Client: My target is the polyhydroxyalkanoic acid system protein from Pseudomonadota: MSDIHARKTHNLTLEEAKQTAQKLADQLQKEFQLDSQWQGNTLNFTRSGVKGKLDVTDKDVTVDISLGFMLKAFKGKIQAEIDKNIDKMFA

My starting design is an 89-residue minibinder: MSEESRRGFRLLLRLADVQEVADEIDRRNAGSDSPAARRFARETAEFVAALHRTPQDDYDRSHELMMAFLKRAGKKHPRLRALYEKYRQ

Modelled complex:
Amino acid sequence: MSDIHARKTHNLTLEEAKQTAQKLADQLQKEFQLDSQWQGNTLNFTRSGVKGKLDVTDKDVTVDISLGFMLKAFKGKIQAEIDKNIDKMFA
Amino acid sequence: MSEESRRGFRLLLRLADVQEVADEIDRRNAGSDSPAARRFARETAEFVAALHRTPQDDYDRSHELMMAFLKRAGKKHPRLRALYEKYRQ
């Protein structure tokens, strides 16, 4: 079970939703050198100690993040930031 | 991304680096009940507890706690010392 879970329905096509997710990935790579890889319709963000994924369908987007126990102290803050960013990006 | 969110995200990525090294140390200590293994586990637990007592948006305080942990544990663990030197700048 993931530590952070968020889901938002959207009115985008699958292709548009994947493009939106790619824009986030580009920003995170540029600003933080956080690498990502697509696996089908799932965008995986892997860094040692933290694993995140963003699943895209033609109806919704789902975020799951697993936090190492040092990062669990920030679970509430991370959840709030994820919720805010998904609402903004997939409005 | 806001400046506040960017600062928070940077701290979290640094903590992820620390967690990776700590996990490696724990793996090397697996099955060991040595004083050194117990000391590291205690230092890690104290650091994590301090993080939980710190307001989540007080990034400066959490960074200070991380640096103190890295300085203390880094005396015996070269990879933690390397992170200390990397982030003290």
């Amino acid at each position: 079970m993931s530590d952070i879970h968020a889901r938002k329905t959207h009115n985008l096509t699958l292709e548009e939703a994947k493009q939106t997710a790619q824009k986030l990935a580009d920003q995170l790579q540029k600003e933080f050198q956080l690498d990502s890889q697509w696996q089908g319709n799932t965008l995986n963000f892997t860094r040692s100690g933290v694993k995140g994924k963003l699943d895209v369908t033609d109806k919704d987007v789902t975020v799951d993040i697993s936090l190492g126990f040092m990062l669990k102290a920030f679970k509430g803050k991370i959840q709030a930031e994820i919720d805010k960013n998904i609402d903004k990006m997939f409005a | 991304m806001s400046e506040e969110s960017r600062r928070g995200f940077r701290l979290l990525l640094r903590l992820a680096d620390v967690q990776e090294v700590a996990d490696e140390i724990d793996r090397r200590n697996a099955g060991s009940d040595s004083p050194a293994a117990r000391r590291f586990a205690r230092e890690t637990a104290e650091f994590v507890a301090a993080l939980h007592r710190t307001p989540q948006d007080d990034y400066d305080r959490s960074h200070e706690l991380m640096m103190a942990f890295l300085k203390r544990a880094g005396k015996k663990h070269p990879r933690l010392r390397a992170l200390y030197e990397k982030y003290r700048q």

How does it sit on the target?

Consultant: Every structure and outcome here is computed, with no laboratory measurement behind it. The binder's first helix makes most of the contacts. Its Phe9 and Leu13 lie against target Phe32, while Leu11, Leu12 and Leu15 gather around target Phe74. Binder Asp17 forms a salt bridge with target Arg47, and binder Gln19 hydrogen-bonds to the backbone of target Phe69 and Met70. The other two helices add nonpolar contacts, and Gln56, in the loop between them, bonds to the target backbone at Ala73 and Lys77.

Client: What does p.Phe9Tyr/p.Gln19Ala do?

Consultant: This variant ranks worse, so the starting design remains the parent sequence, the best so far on which each variant is built. Tyr9 gains a hydrogen bond to target Asn85 but leaves target Leu28. Ala19 still touches target Met70 but cannot make glutamine's bonds to the backbone. Either substitution could be responsible.

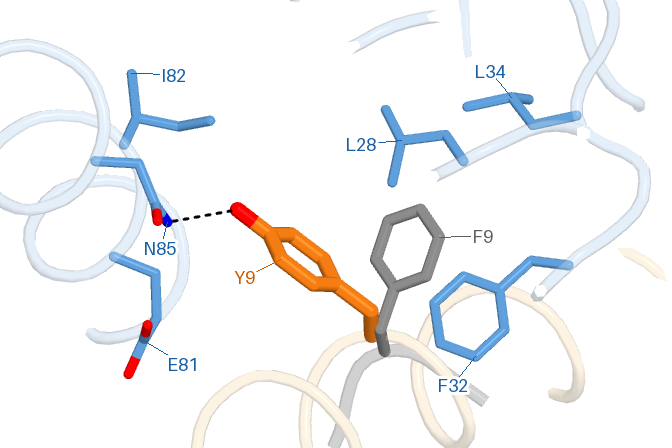
Binder p.Phe9Tyr, old side chain gray and new orange, with target residues including Leu28, Phe32 and Asn85 in blue. Each close-up shows one of several predicted models, with close polar atoms joined by dashes; some don't hold up in repeat predictions, and the text doesn't count them.

Client: And p.Phe9Met?

Consultant: It is predicted to improve binding and is carried forward. Met9 keeps the contact with target Phe32 and loses the one with Leu28. A flexible chain may fit beside that ring more easily, though the contacts alone don't explain the gain.

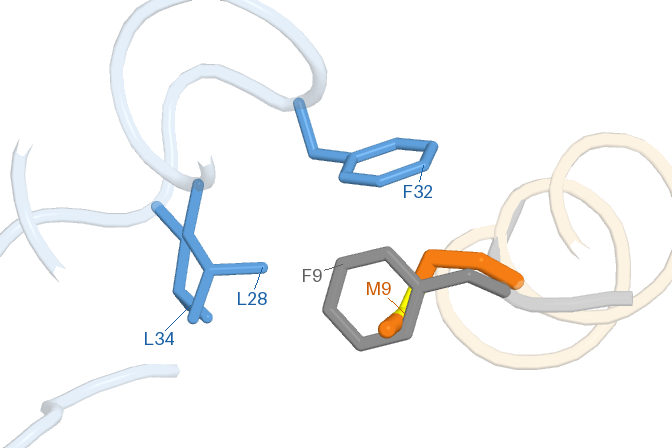
Binder p.Phe9Met beside target Leu28, Phe32 and Leu34.

Client: What about p.Met9Leu?

Consultant: It ranks about the same, so Met9 stays. Leucine also rests on target Phe32, where binder Arg10 gains a contact and Met1 loses one. Either nonpolar chain seems to serve.

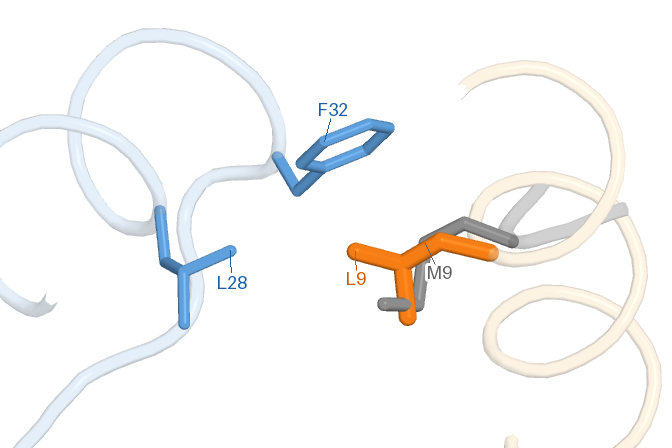
Binder p.Met9Leu with target Leu28 and Phe32.

Client: How does p.Gln56Tyr fare in the loop?

Consultant: It is expected to reduce affinity and is dropped. Tyrosine still lies against target Phe74 and Lys77, but the hydrogen bonds to the Ala73 and Lys77 backbone disappear. The ring apparently cannot make up for them.

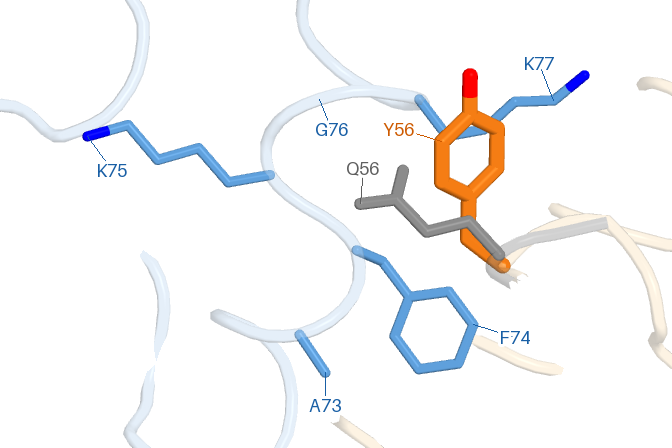
Binder p.Gln56Tyr against target Ala73 through Lys77.

Client: What happens with p.Gln19Phe/p.Asp57Asn?

Consultant: That is a far poorer predicted binder. Phe19 trades the bonds to the target backbone for nonpolar contact with Met70, Leu71 and Phe74. The binder shifts, and its Leu11 and Leu12 come off target Phe74. Asp57 only grazes target Lys77 and Asn57 has no lasting contact, so I suspect position 19, though the pair doesn't isolate it.

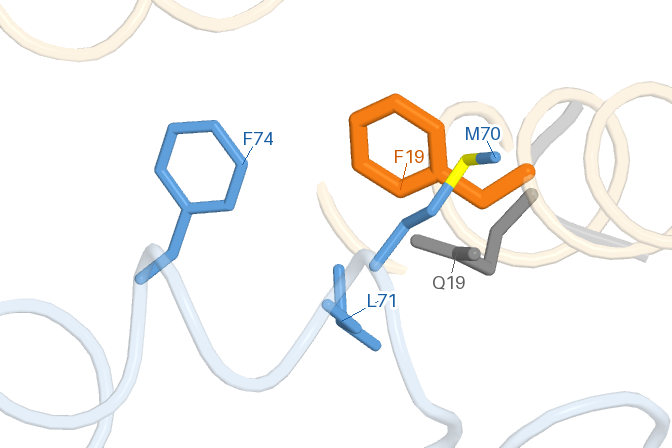
Binder p.Gln19Phe near target Met70, Leu71 and Phe74, with the old binder overlaid on the new pose.

Client: And p.Gln19Met/p.Ser62Ala?

Consultant: It ranks far worse, leaving the parent sequence unchanged. Met19 retains only a contact with target Met70, and Ala62, in the third helix, hardly reaches target Phe74. Binder Leu11, Val18 and Thr44 lose contacts too. Methionine is roughly glutamine's size, which suggests that position 19 needs a polar tip, although Ala62 may share the blame.

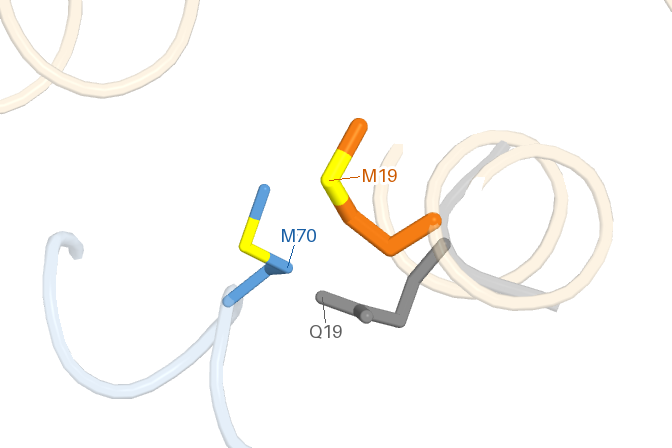
Binder p.Gln19Met near target Met70, with the old binder overlaid on the new pose.

Client: What does p.Leu13Ala/p.Gln19Glu give?

Consultant: A better predicted binder, which becomes the parent sequence. Glu19 preserves the bonds to target Phe69 and Met70, and a carboxylate plausibly suits backbone NH groups at the start of a helix. Ala13 keeps target Phe32 but gives up Arg47. Meanwhile, binder Leu12 reaches target Phe32, Ala16 meets target Arg47, and Gln56 adds a bond to the target's Gly76 backbone. Neither substitution can take sole credit.

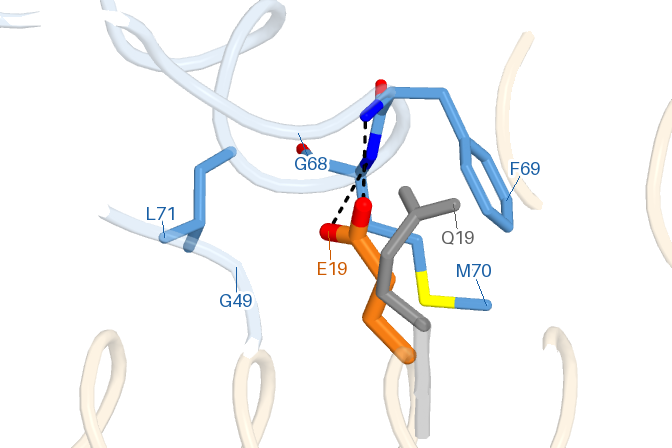
Binder p.Gln19Glu with target Gly68, Phe69 and Met70.

Client: How about p.Met9Val/p.Leu12His?

Consultant: The pair is predicted to impair binding severely and is discarded. Both positions keep their partners, so lost contacts don't explain it. Polar His12 may be costly to bury among target Phe32, Leu71, Phe74 and Ile78, and Val9, beside target Glu31 and Phe32, is less suited to a helix than methionine.

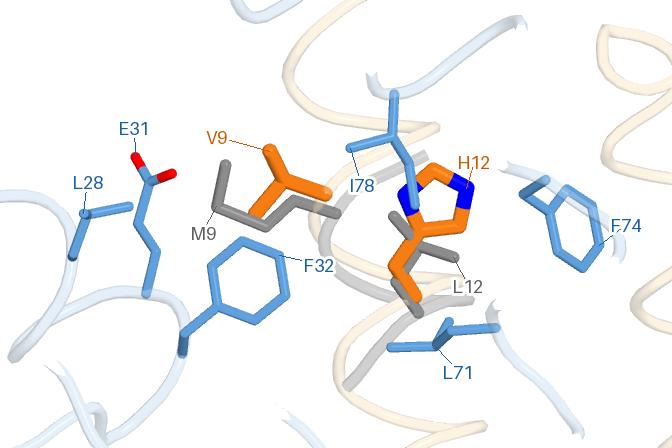
Binder p.Met9Val/p.Leu12His among target Phe32, Leu71, Phe74 and Ile78.

Client: What is the effect of p.Gly8Leu?

Consultant: It is expected to enhance affinity and joins the parent sequence. Gly8 has no consistent contact, whereas leucine lies against target Lys77 and Glu81. It probably covers the nonpolar stems of those charged side chains, and replacing glycine may also steady the binder's first helix. Binder His52 gains contact with target Lys72 as well.

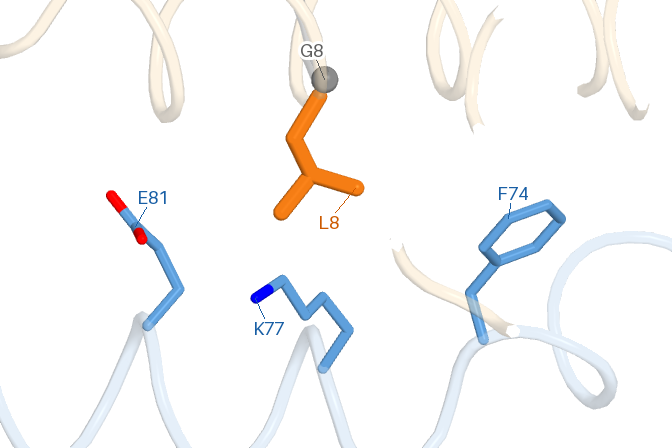
Binder p.Gly8Leu beside target Phe74, Lys77 and Glu81.

Client: And p.Gln56Val/p.Ser62Met?

Consultant: This variant ranks worse and is set aside. Val56 touches only target Lys77 and loses the bonds to the Ala73, Gly76 and Lys77 backbone. Met62 meets target Phe74, as serine does. The lost bonds are the likelier cause, given the result with Tyr56, but methionine's bulk could contribute.

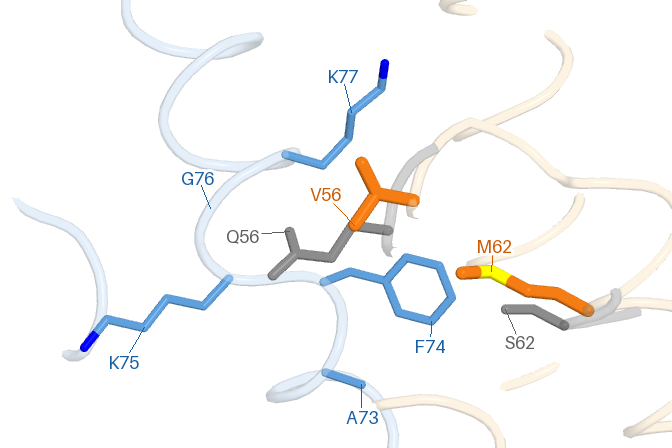
Binder p.Gln56Val/p.Ser62Met along target Ala73 through Lys77.

Client: What about p.Tyr59Phe in the third helix?

Consultant: Predicted binding is essentially unchanged, so Tyr59 stays. Phenylalanine settles against target Lys77, which tyrosine only brushes, but the closer contact seems to add little.

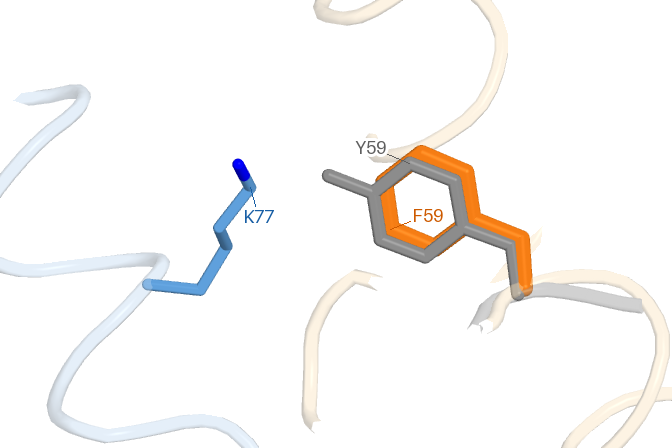
Binder p.Tyr59Phe next to target Lys77.

Client: How does p.Gln56Glu compare?

Consultant: It ranks about level with the parent sequence, which keeps Gln56. Glutamate loses the bond to target Ala73 but holds those to the Gly76 and Lys77 backbone. Set beside tyrosine and valine, this suggests that hydrogen bonding matters more here than whether the side chain is neutral or acidic.

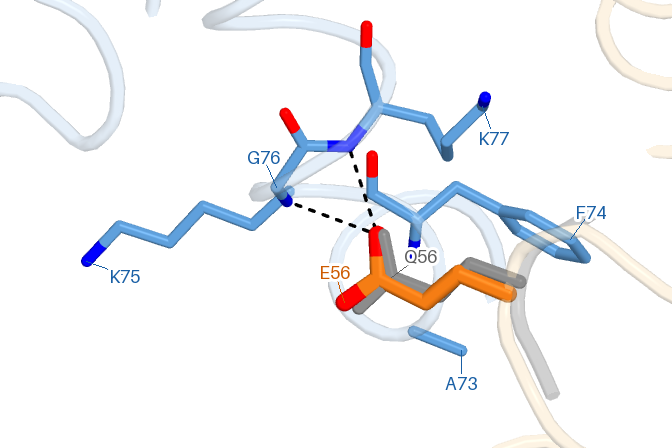
Binder p.Gln56Glu facing target Ala73 through Lys77.

Client: And p.Ala16Val in the first helix?

Consultant: Expected affinity is much the same, and alanine stays. Valine makes fuller contact with target Arg47 and Leu71, which alanine scarcely reaches, and binder Glu20 gains a salt bridge to that arginine. However, binder Glu19 and Thr44 no longer rest against target Phe69, so gains and losses may cancel.

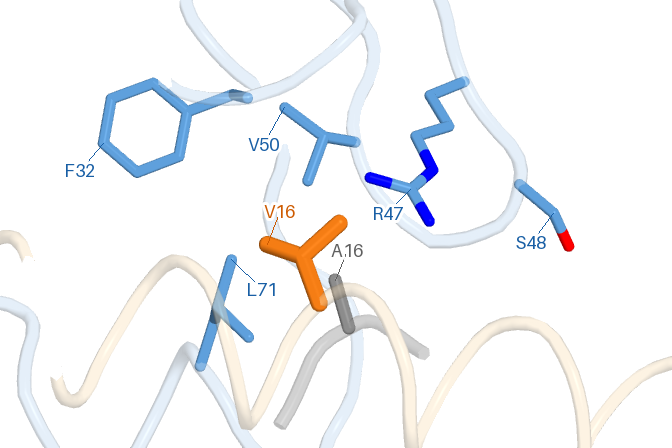
Binder p.Ala16Val near target Arg47, Ser48 and Leu71.

Client: What comes of p.His52Phe/p.Gln56Glu?

Consultant: The ranking hardly moves, and neither is kept. Phe52, in the second helix, touches target Lys72 and Ala73 just as histidine does, while Glu56 again bonds to the target backbone. Binder Val48 and Leu51 gain contact with target Met70 as contacts with Phe69 fall away, apparently an even trade.

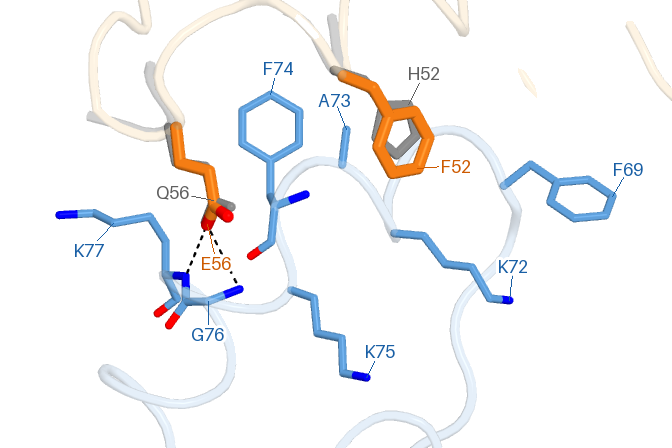
Binder p.His52Phe/p.Gln56Glu with target Phe69 and Lys72 through Lys77.

Client: And p.His52Tyr?

Consultant: It is a comparable predicted binder, so His52 remains. Tyrosine keeps target Lys72 and Ala73 and adds a hydrogen bond to the Phe69 backbone, while binder Thr44 loses that residue. The new bond may do little more than replace one with water.

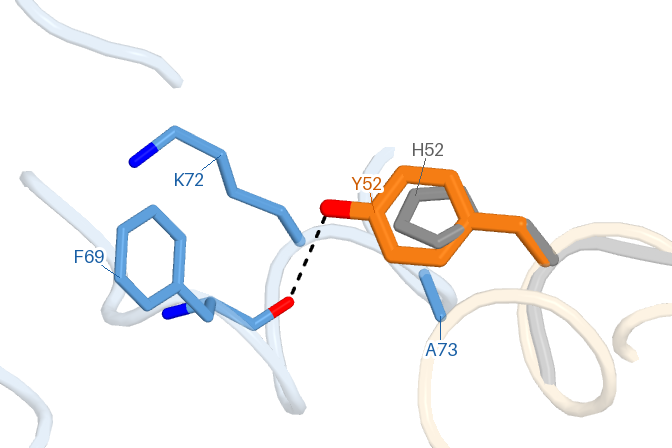
Binder p.His52Tyr beside target Phe69, Lys72 and Ala73.

Client: What does p.Ala16Gln do?

Consultant: It is predicted to impair binding and is not kept. Glutamine hydrogen-bonds to target Arg47, and binder Glu20 gains a salt bridge there, so the contacts don't account for the decline. One possibility is that an amide sits poorly near the target's nonpolar Val50 and Leu71.

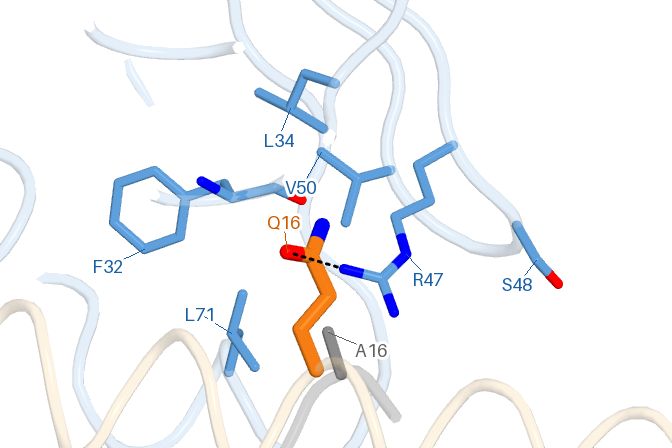
Binder p.Ala16Gln among target Arg47, Val50 and Leu71.

Client: How about p.Ala13Ser/p.Ala16Leu?

Consultant: No real change in affinity is expected, and both alanines stay. Ser13 keeps target Phe32, while Leu16 reaches target Phe32, Gly49, Val50 and Leu71. As with valine, binder Glu19 and Thr44 lose their packing against target Phe69, perhaps offsetting the gain. Since leucine fits in this pair, size alone seems unlikely to explain the glutamine result.

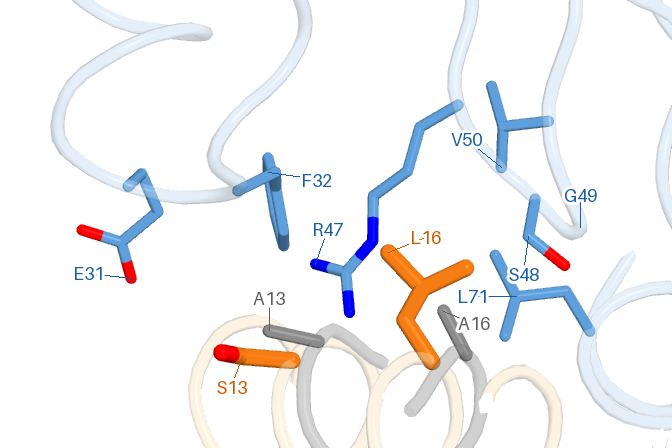
Binder p.Ala13Ser/p.Ala16Leu with target Phe32, Gly49, Val50 and Leu71.

Client: And p.Leu51Ala in the second helix?

Consultant: It ranks far worse, so Leu51 is retained. Leucine lies against target Phe74, whereas alanine merely skims target Ala73. Binder Met9 also loses target Phe32, although Leu12 and Leu15 gain target Leu71. Shortening the side chain probably leaves a gap in the nonpolar cluster around the Phe74 ring.

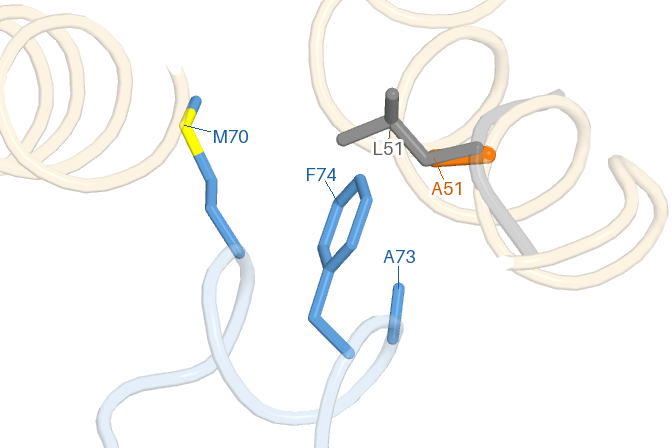
Binder p.Leu51Ala near target Met70, Ala73 and Phe74.

Client: Which design comes out best overall?

Consultant: The one carrying p.Gly8Leu/p.Phe9Met/p.Leu13Ala/p.Gln19Glu, which ranks far better than the start and has a confidently predicted interface. Its sequence is: MSEESRRLMRLLARLADVEEVADEIDRRNAGSDSPAARRFARETAEFVAALHRTPQDDYDRSHELMMAFLKRAGKKHPRLRALYEKYRQ

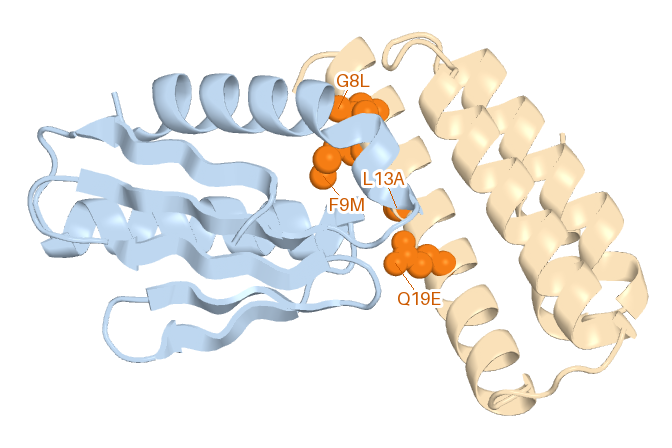
The final complex, with the target pale blue, the binder pale orange and side chains that differ from the start as orange spheres.

Client: So what does this target want from a binder?

Consultant: The predictions favor a nonpolar core flanked by hydrogen bonds to the target backbone. Binder Leu11, Leu12, Leu15 and Leu51 surround target Phe74, with the clearest evidence for Leu51. Methionine or leucine at binder position 9 suits target Phe32, and leucine at position 8 extends the interface over target Lys77 and Glu81.

For the backbone bonds, they favor glutamate at binder position 19, in company with Ala13, and glutamine or glutamate at 56. Every variant that removes either set of bonds ranks worse, though most carry a second substitution. Binder positions 16, 52 and 59 tolerate the nonpolar or aromatic replacements tried, without predicted benefit. The predictions argue against alanine at 51, glutamine at 16, and Val9 together with His12, and they show that an extra contact does not by itself make a better predicted binder.